# Side-chain changes in a nanobody designed against a bacterial ryanodine receptor

The target was a bacterial protein annotated as ryanodine receptor Ryr, and the sequence used may represent a single domain. Its binding site combined loops bearing aromatic residues and prolines with a largely helical stretch rich in acidic side chains.

Target sequence: MGATTRDRPPEPGSGGAAAYIPRPIDTAGVEVPPGVSELTELLARNTHENWAAGRLADGWRWGPVRDDERREHPCLVPYDELPEEEREYDRRTALETVRTLLALGYRIVKP

Starting nanobody (VHH) sequence: QVQLVESGGGLVQAGGSLRLSCAASGFMGSILYLAWFRRAPGKEREFVAAINKRRGRTFYTDSVKGRFTISRDHAKNTVSLQMNSLRPEDTAVYYCAALEGPSKNGPITVYWGQGTRVTVSA

Co-folded model of the target and the binder:
């Protein structure tokens, strides 16, 4: 019962095509305000919920192994059921968005 | 790297029961489910049951609901499958599996045990 192998993108550097080099916005040195940092778990949970809602809206369902042809994904479960490494991914994703806004010169205030 | 060792297979008459055990060892921090799959003669390996490692939610394929129970001993990293009301069509090699999920967008790694044979005679 292996998961269906994903379609593989073209190998970088094959042929004459230029390799893709990611260039994320530099957020080094950005300090997140304490009030925002306290929301880390809430933001991570919301990131997961949005991902899951999108998958469900596209006809995906739970399955024990990812299967793109059957649209099955094992992470279509509540955030609290995810392993720590997956939740840490959600935390970093959410916080990097916040850090990007701050790096671009925006401020975050609660009225 | 996760290692899995199954035990408990054997021959049983229809209507009988068996309990399979699986000892898991190695790094488990990225494991989403501990699970049982089975492969009947001449067929593809199929999902039987899974238990979420963190919160213990269980999942079952329809043909075993109400008859099989997956459970976990959190202290020993052991997963068990209690199989009741066995039928000849439950005859298969049963595999313990650990399903690693490193990210929502990444491939899933499955660690397999060697399997334990269950034969259900009429």
């Amino acid at each position: 019962m292996g998961a269906t192998t994903r379609d593989r993108p073209p190998e970088p550097g094959s042929g004459g095509a230029a390799a893709y080099i990611p260039r994320p916005i530099d957020t080094a040195g950005v300090e997140v305000p304490p009030g925002v940092s306290e929301l880390t778990e809430l933001l991570a949970r919301n990131t997961h919920e949005n991902w899951a809602a999108g998958r469900l809206a596209d006809g995906w369902r739970w399955g024990p192994v990812r299967d793109d042809e059957r649209r099955e994904h094992p992470c279509l479960v509540p955030y609290d059921e995810l392993p720590e490494e997956e939740r840490e991914y959600d935390r970093r994703t959410a916080l990097e968005t916040v850090r990007t806004l701050l790096a671009l010169g925006y401020r975050i205030v609660k009225p | 790297q996760v290692q899995l060792v199954e035990s408990g297979g054997g021959l049983v008459q229809a209507g009988g029961s068996l309990r399979l055990s699986c000892a898991a060892s190695g790094f488990m921090g990225s494991i989403l489910y501990l699970a049982w799959f089975r492969r009947a003669p001449g067929k593809e390996r199929e999902f039987v049951a899974a238990i979420n490692k963190r919160r213990g939610r269980t999942f079952y394929t329809d043909s075993v609901k109400g008859r099989f129970t997956i459970s976990r001993d959190h202290a020993k990293n052991t997963v068990s499958l209690q199989m009741n009301s066995l039928r000849p069509e439950d005859t298969a090699v049963y595999y313990c599996a650990a399903l690693e999920g490193p990210s929502k967008n990444g491939p899933i790694t499955v660690y397999w045990g060697q399997g334990t044979r269950v034969t259900v005679s009429a």

All structures and outcomes described here were predicted computationally, and none has been tested by experiment. Residues are numbered sequentially along each chain, not by an antibody scheme.

In the starting model, the nanobody's Tyr33, Phe37, Phe47 and Phe59 covered a patch formed by target Trp62, Pro64 and Pro74. CDR2 faced target Asp80 and Glu81, while Lys104 of CDR3 formed salt bridges with target Glu86 and Asp90. Each variant was made from, and compared with, the parent sequence, meaning the best design at that point.

## N105S+V110L

The CDR3 changes N105S+V110L were computed to be unfavorable, and the parent sequence was kept. Binder Asn105 had only grazed target Arg66 and Tyr89, as Val110 had target Val65. The variant could not be placed reliably on the target, and such marginal contacts did not explain why.

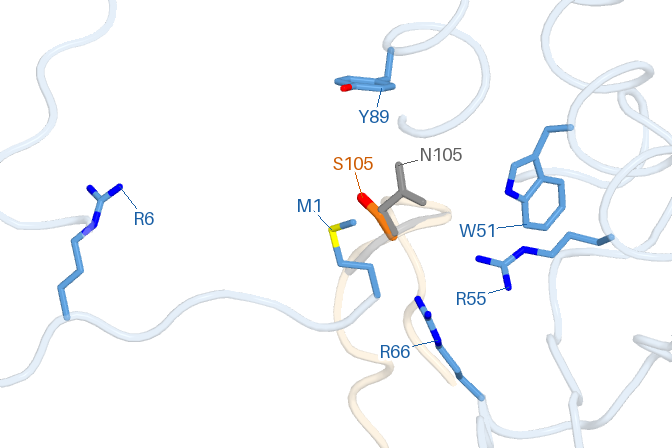
N105S near target Trp51, Arg66 and Tyr89, with the old side chain in gray, the new one in orange and target residues in blue. The close-ups each come from a single predicted structure, whose polar contacts are dashed; the discussion ignores those that don't recur across predictions.

## F59S+P107M

Combining F59S in CDR2 with P107M in CDR3 was computed to be strongly unfavorable. Binder Phe59 had rested against target Trp62, whereas Pro107 had no consistent partner. No dependable binding geometry emerged for the variant. Loss of aromatic packing was one plausible cause, and loss of the proline's restraint on CDR3 another.

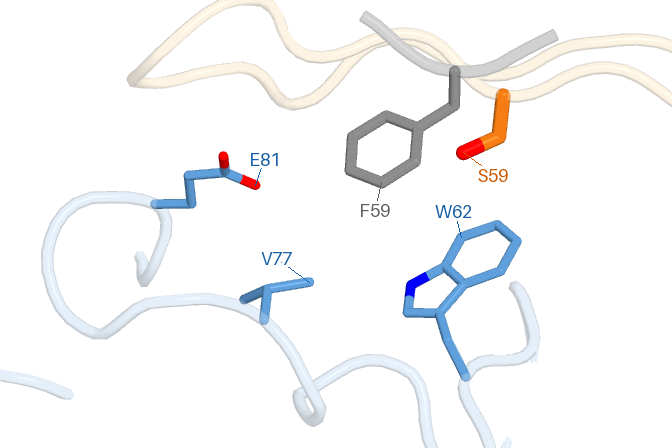
F59S beside target Trp62, Val77 and Glu81.

## L99I+S103N

The CDR3 variant L99I+S103N was computed to be favorable and became the parent sequence. Binder Ile99 kept the leucine's contact with target Pro64 and also reached Val65. Asn103 preserved the backbone hydrogen bond to target Glu86 and added packing against Tyr89. Elsewhere, binder Phe27 met target Glu85, and binder Pro102 met target His73. The pair appeared to extend the interface without disturbing it, although neither change could be credited alone.

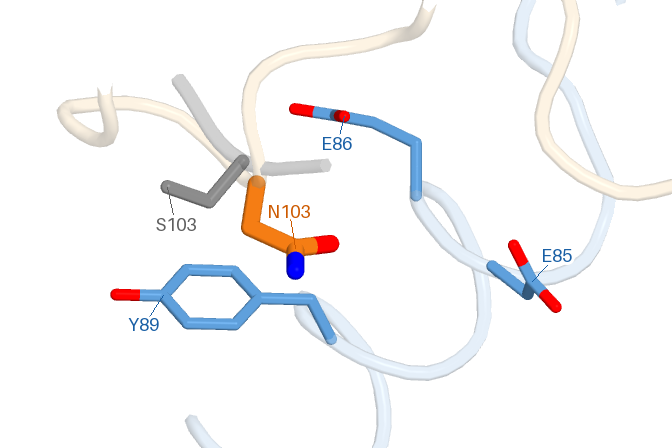
S103N with target Glu85, Glu86 and Tyr89.

## Y33F+R55G

Y33F in CDR1 together with R55G in CDR2 was computed to be roughly neutral and was not carried forward. Lacking the hydroxyl, binder Phe33 lost the hydrogen bonds to target Trp62 and the Pro74 backbone, but it packed against Trp62 and Val77. Gly55 gave up the arginine's hydrogen bond to the target Asp80 backbone and only brushed Glu81. New contacts, including binder Leu32 with target Cys75 and binder Ala50 with target Trp62, may have offset these losses.

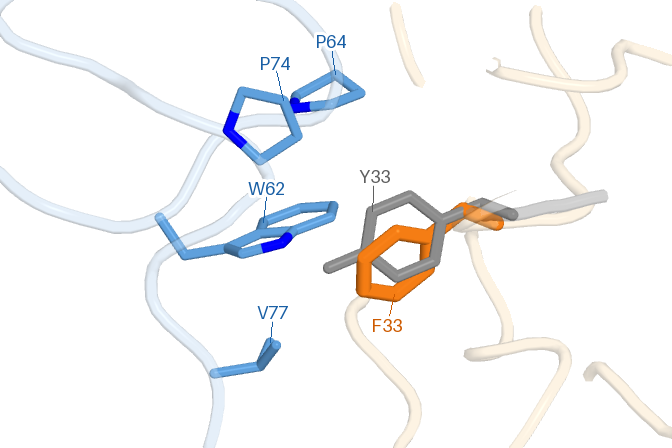
Y33F among target Trp62, Pro64, Pro74 and Val77.

## Y33H+R55D

At the same positions, Y33H+R55D was computed to be strongly unfavorable. The complex was too uncertain for new contacts to be assigned. Binder Arg55 had lain against target Asp80 and Glu81, so an aspartate there would face two like charges. Such repulsion could explain why this pair fared worse than the one containing glycine, although this variant alone could not exclude a role for His33.

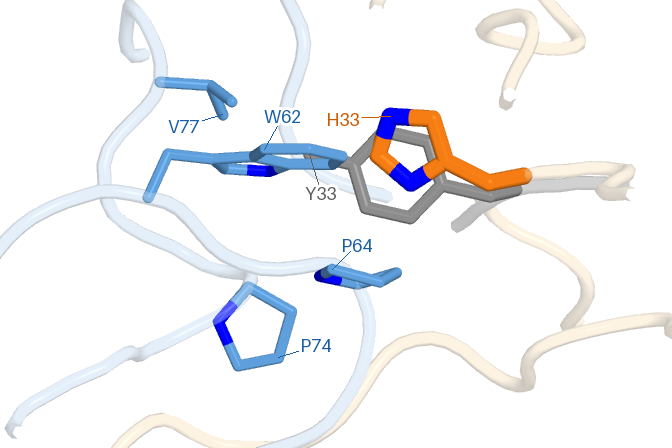
Y33H among target Trp62, Pro64, Pro74 and Val77.

## G101Y

The single CDR3 change G101Y was computed to be unfavorable. Where binder Gly101 had scarcely reached target Glu86, the tyrosine hydrogen-bonded to His73 and packed against His73 and Cys75. However, binder Pro102 lost those same two partners, and Asn103 lost target Tyr89. The large ring seemed to gain its contacts at its neighbors' expense.

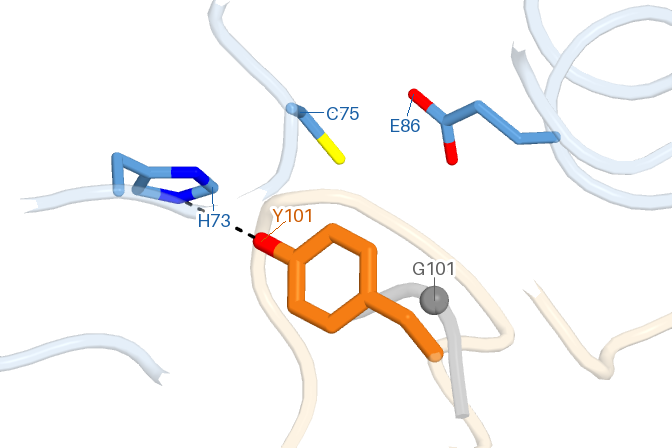
G101Y with target His73, Cys75 and Glu86.

## I108Y

I108Y, also in CDR3, was computed to make little difference, so the parent sequence stood. Binder Ile108 had touched target Val65, Arg66 and Pro74, of which the tyrosine retained only Val65. The backbone hydrogen bond from binder Lys104 to target Glu86 also disappeared. These losses did not account for the even result.

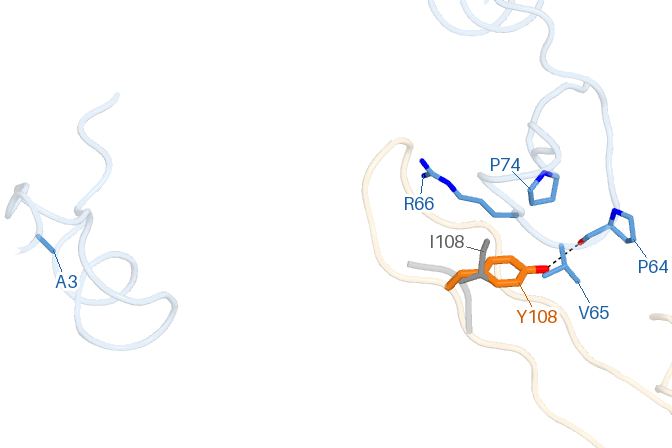
I108Y near target Val65, Arg66 and Pro74.

## R57S

In CDR2, R57S was computed to be strongly unfavorable. Binder Arg57 had packed against target Glu81 and formed a salt bridge with it, while serine offered only a hydrogen bond. Binder Phe27 and Pro102 lost contacts too, and a new salt bridge from binder Arg55 to target Asp80 did not compensate. Because this change was made alone, it gave direct support for a long, positive side chain opposite Glu81.

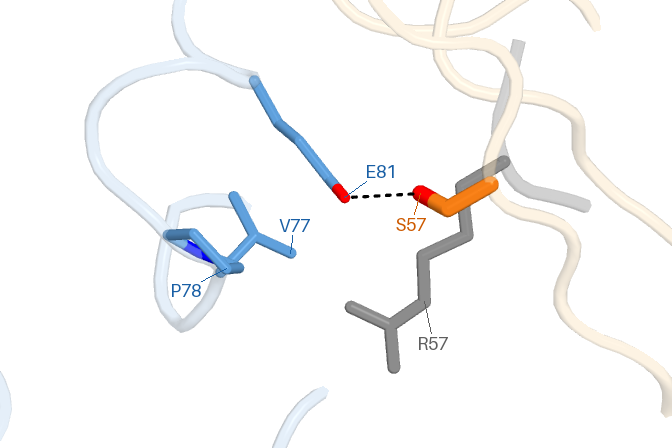
R57S beside target Val77, Pro78 and Glu81.

## S30G+Y33H

The CDR1 changes S30G+Y33H were computed to be favorable, and both entered the parent sequence. Binder His33 kept the tyrosine's hydrogen bonds to target Trp62 and the Pro74 backbone, though it no longer packed against Pro74. Gly30 largely gave up the serine's contact with target Glu85. Binder Leu32 gained target Cys75 and Ala50 gained target Trp62, while Pro102 lost target His73 and Cys75.

The two smaller residues may have let CDR1 settle differently while preserving its hydrogen bonds. Since histidine was accommodated here, Asp55 became the likelier cause of the Y33H+R55D result.

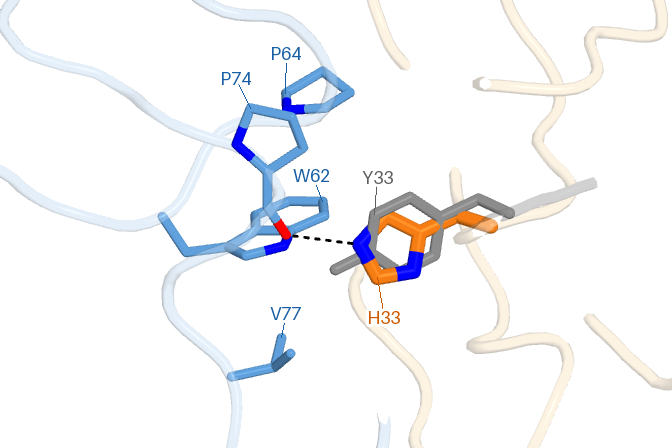
Y33H with target Trp62, Pro64, Pro74 and Val77.

## G30M+A50Y

G30M in CDR1, paired with A50Y in CDR2, was computed to be strongly unfavorable. No reliable arrangement of the two chains was obtained. Binder Gly30 had made only glancing contact with target Pro83 and Glu85, but Ala50 had sat directly against Trp62. A tyrosine may have been too bulky for that space, or methionine may have disturbed a loop shape that glycine allowed.

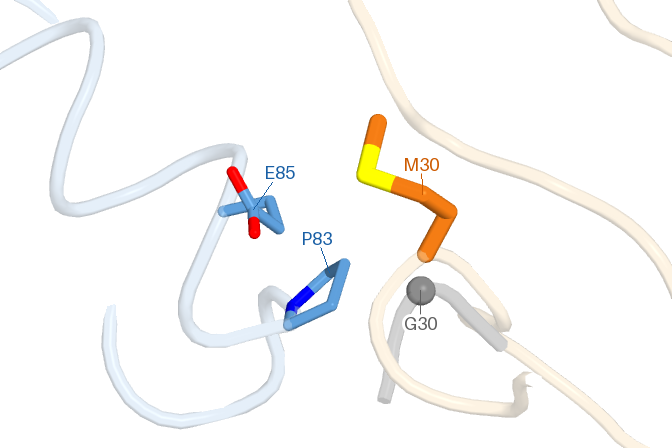
G30M near target Pro83 and Glu85.

## R54W+F59R

The CDR2 variant R54W+F59R was computed to be unfavorable. Binder Arg54 had hydrogen-bonded to the target Asp80 backbone, despite lying close to the like-charged Arg87. Tryptophan removed both the charge and the bond, and packed against target Pro83 instead. Binder Arg59 still contacted target Trp62, but Lys104 lost its interactions with target His48. Any relief of repulsion was apparently outweighed, though by which change was unclear.

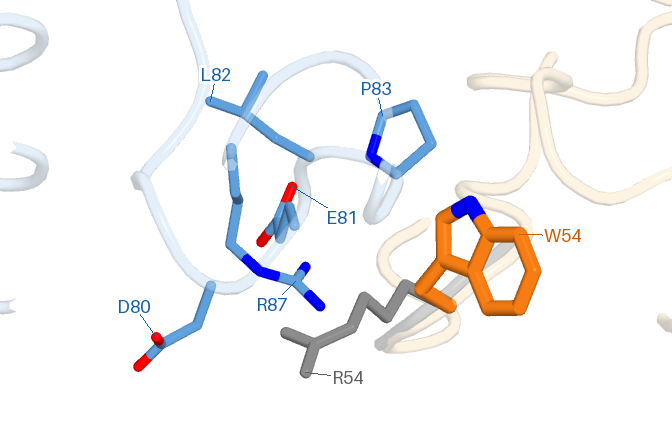
R54W with target Asp80, Pro83 and Arg87.

## P102I

Made alone in CDR3, P102I was computed to be favorable and was carried forward. Binder Pro102 had only skimmed target Cys75 and Glu86, whereas isoleucine packed against Glu85 and Glu86, whose side chains offer nonpolar carbons as well as charge. Further along the loop, Asn105 gained a hydrogen bond to target Trp51, and the Gly106 backbone gained one to target Arg66. A few packing contacts were lost elsewhere, but removing the proline's constraint may have improved the fit of CDR3 as a whole.

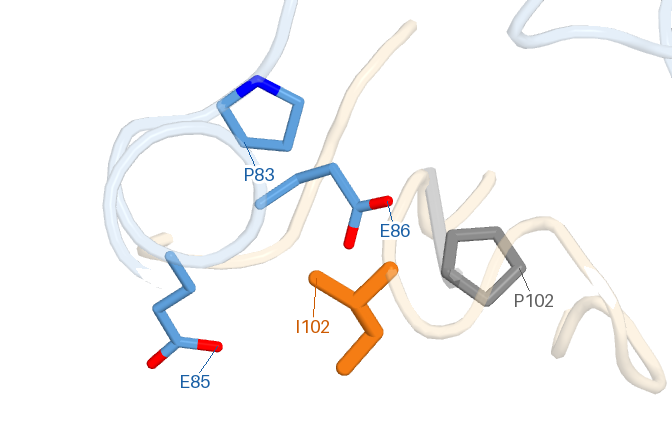
P102I beside target Pro83, Glu85 and Glu86.

## G30N+I31T

The effect of G30N+I31T in CDR1 was computed to be about neutral, and the parent sequence was retained. Before and after, both binder positions lay at the fringe of the interface near target Pro83, with residue 30 also near Glu85. Modest polar side chains probably had little to gain or lose there.

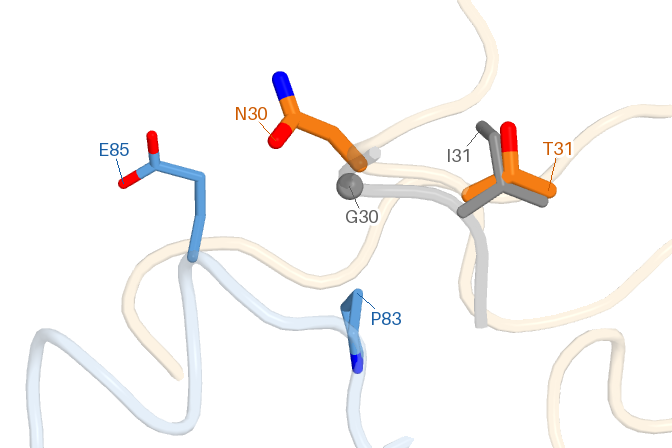
G30N+I31T near target Pro83 and Glu85.

## N52I+I102L

Joining N52I in CDR2 to I102L in CDR3 was computed to be strongly unfavorable. Binder Ile52 still packed against target Glu81 but could not replace the asparagine's hydrogen bond to its backbone. Leu102, branched differently from isoleucine, lost target Glu85 and hardly reached Glu86. Binder His33 also shifted from target Trp62 and Pro74 to Pro64, suggesting a wider disturbance that either change could have caused.

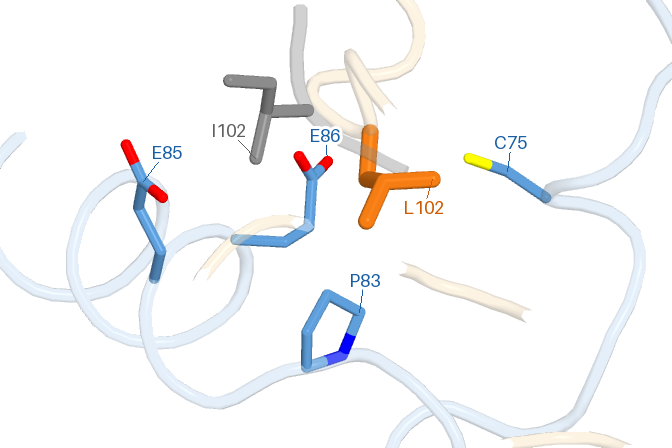
I102L with target Cys75, Pro83, Glu85 and Glu86.

## L32F+R57N

L32F+R57N, spanning CDR1 and CDR2, was computed to be strongly unfavorable. Binder Leu32 had nestled among target Pro74, Cys75, Leu82 and Pro83; phenylalanine lost Pro74 and Leu82 while gaining Glu86. Asn57 packed against target Glu81 and hydrogen-bonded to it, but made no salt bridge. As with R57S, a neutral polar group seemed a poor substitute for the charge, although Phe32 may have contributed.

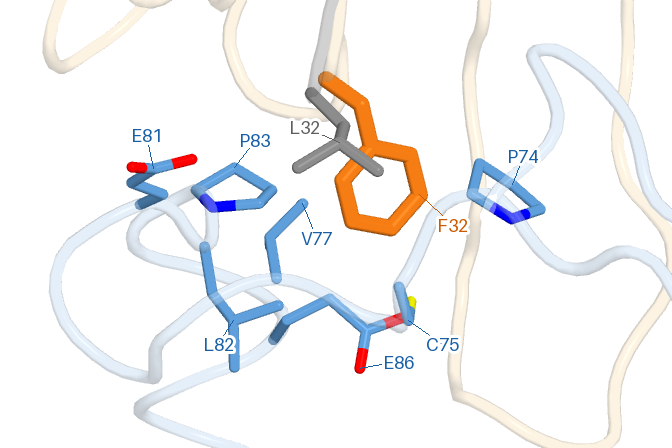
L32F among target Pro74, Cys75, Leu82, Pro83 and Glu86.

## G101V+N105G

The CDR3 pair G101V+N105G was computed to be essentially neutral and was not adopted. Binder Val101 turned the glycine's faint contacts with target Cys75 and Glu86 into packing. Gly105 lost the hydrogen bonds that asparagine had made to target Trp51 and Arg66. These gains and losses, with others nearby, may have cancelled.

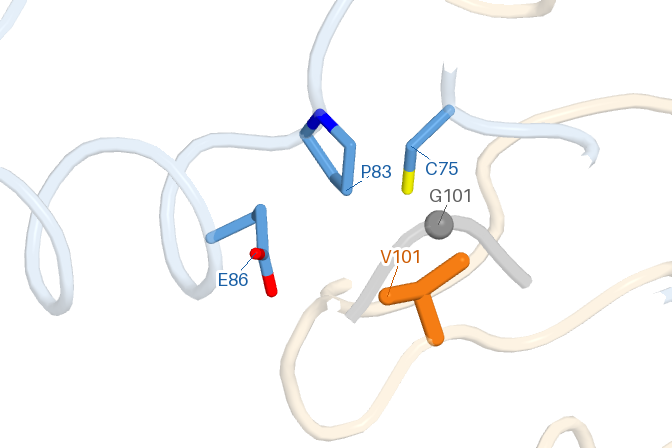
G101V beside target Cys75, Pro83 and Glu86.

## S30G+Y33H+L99I+P102I+S103N

The best design overall carried S30G+Y33H+L99I+P102I+S103N. It was computed to be far more favorable than the starting nanobody, although its interface was predicted with only moderate confidence.

Final sequence: QVQLVESGGGLVQAGGSLRLSCAASGFMGGILHLAWFRRAPGKEREFVAAINKRRGRTFYTDSVKGRFTISRDHAKNTVSLQMNSLRPEDTAVYYCAAIEGINKNGPITVYWGQGTRVTVSA

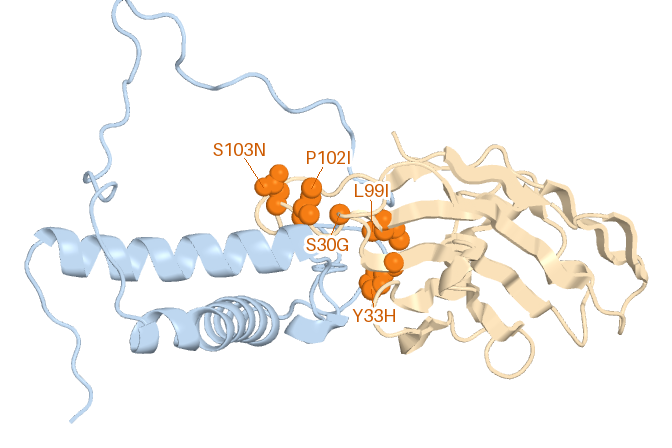
The whole final complex, with the target in pale blue, the binder in pale orange and side chains that differ from the start as orange spheres.

## What the predictions favored for this target

Opposite the acidic stretch, the predictions favored long, positive side chains. Binder Arg57 paired with target Glu81, and both variants that replaced it were strongly unfavorable. Lys104 paired with target Glu86 and Asp90, though it was never varied. Binder Asn52, Arg54 and Arg55 supplied hydrogen bonds to the target backbone at Asp80 and Glu81.

Over the target's Trp62, Pro64 and Pro74, the preferred binder surface was aromatic and aliphatic: Leu32, Phe37, Phe47, Phe59, Ile99 and Ile108, with His33 providing a ring that could also hydrogen-bond. In CDR3, isoleucine at position 102 was the one improvement isolated by a single change, while Asn103 and Gly30 were supported only as members of pairs.

The predictions argued against neutralizing binder position 57 or placing a large ring at 101. Less directly, paired changes cautioned against an acid at 55, bulk at 50, loss of the hydrogen-bonding side chains at 52 and 54, and loss of the aromatic ring at 59. Overall, they favored modest changes in shape that added packing while leaving the salt bridges intact.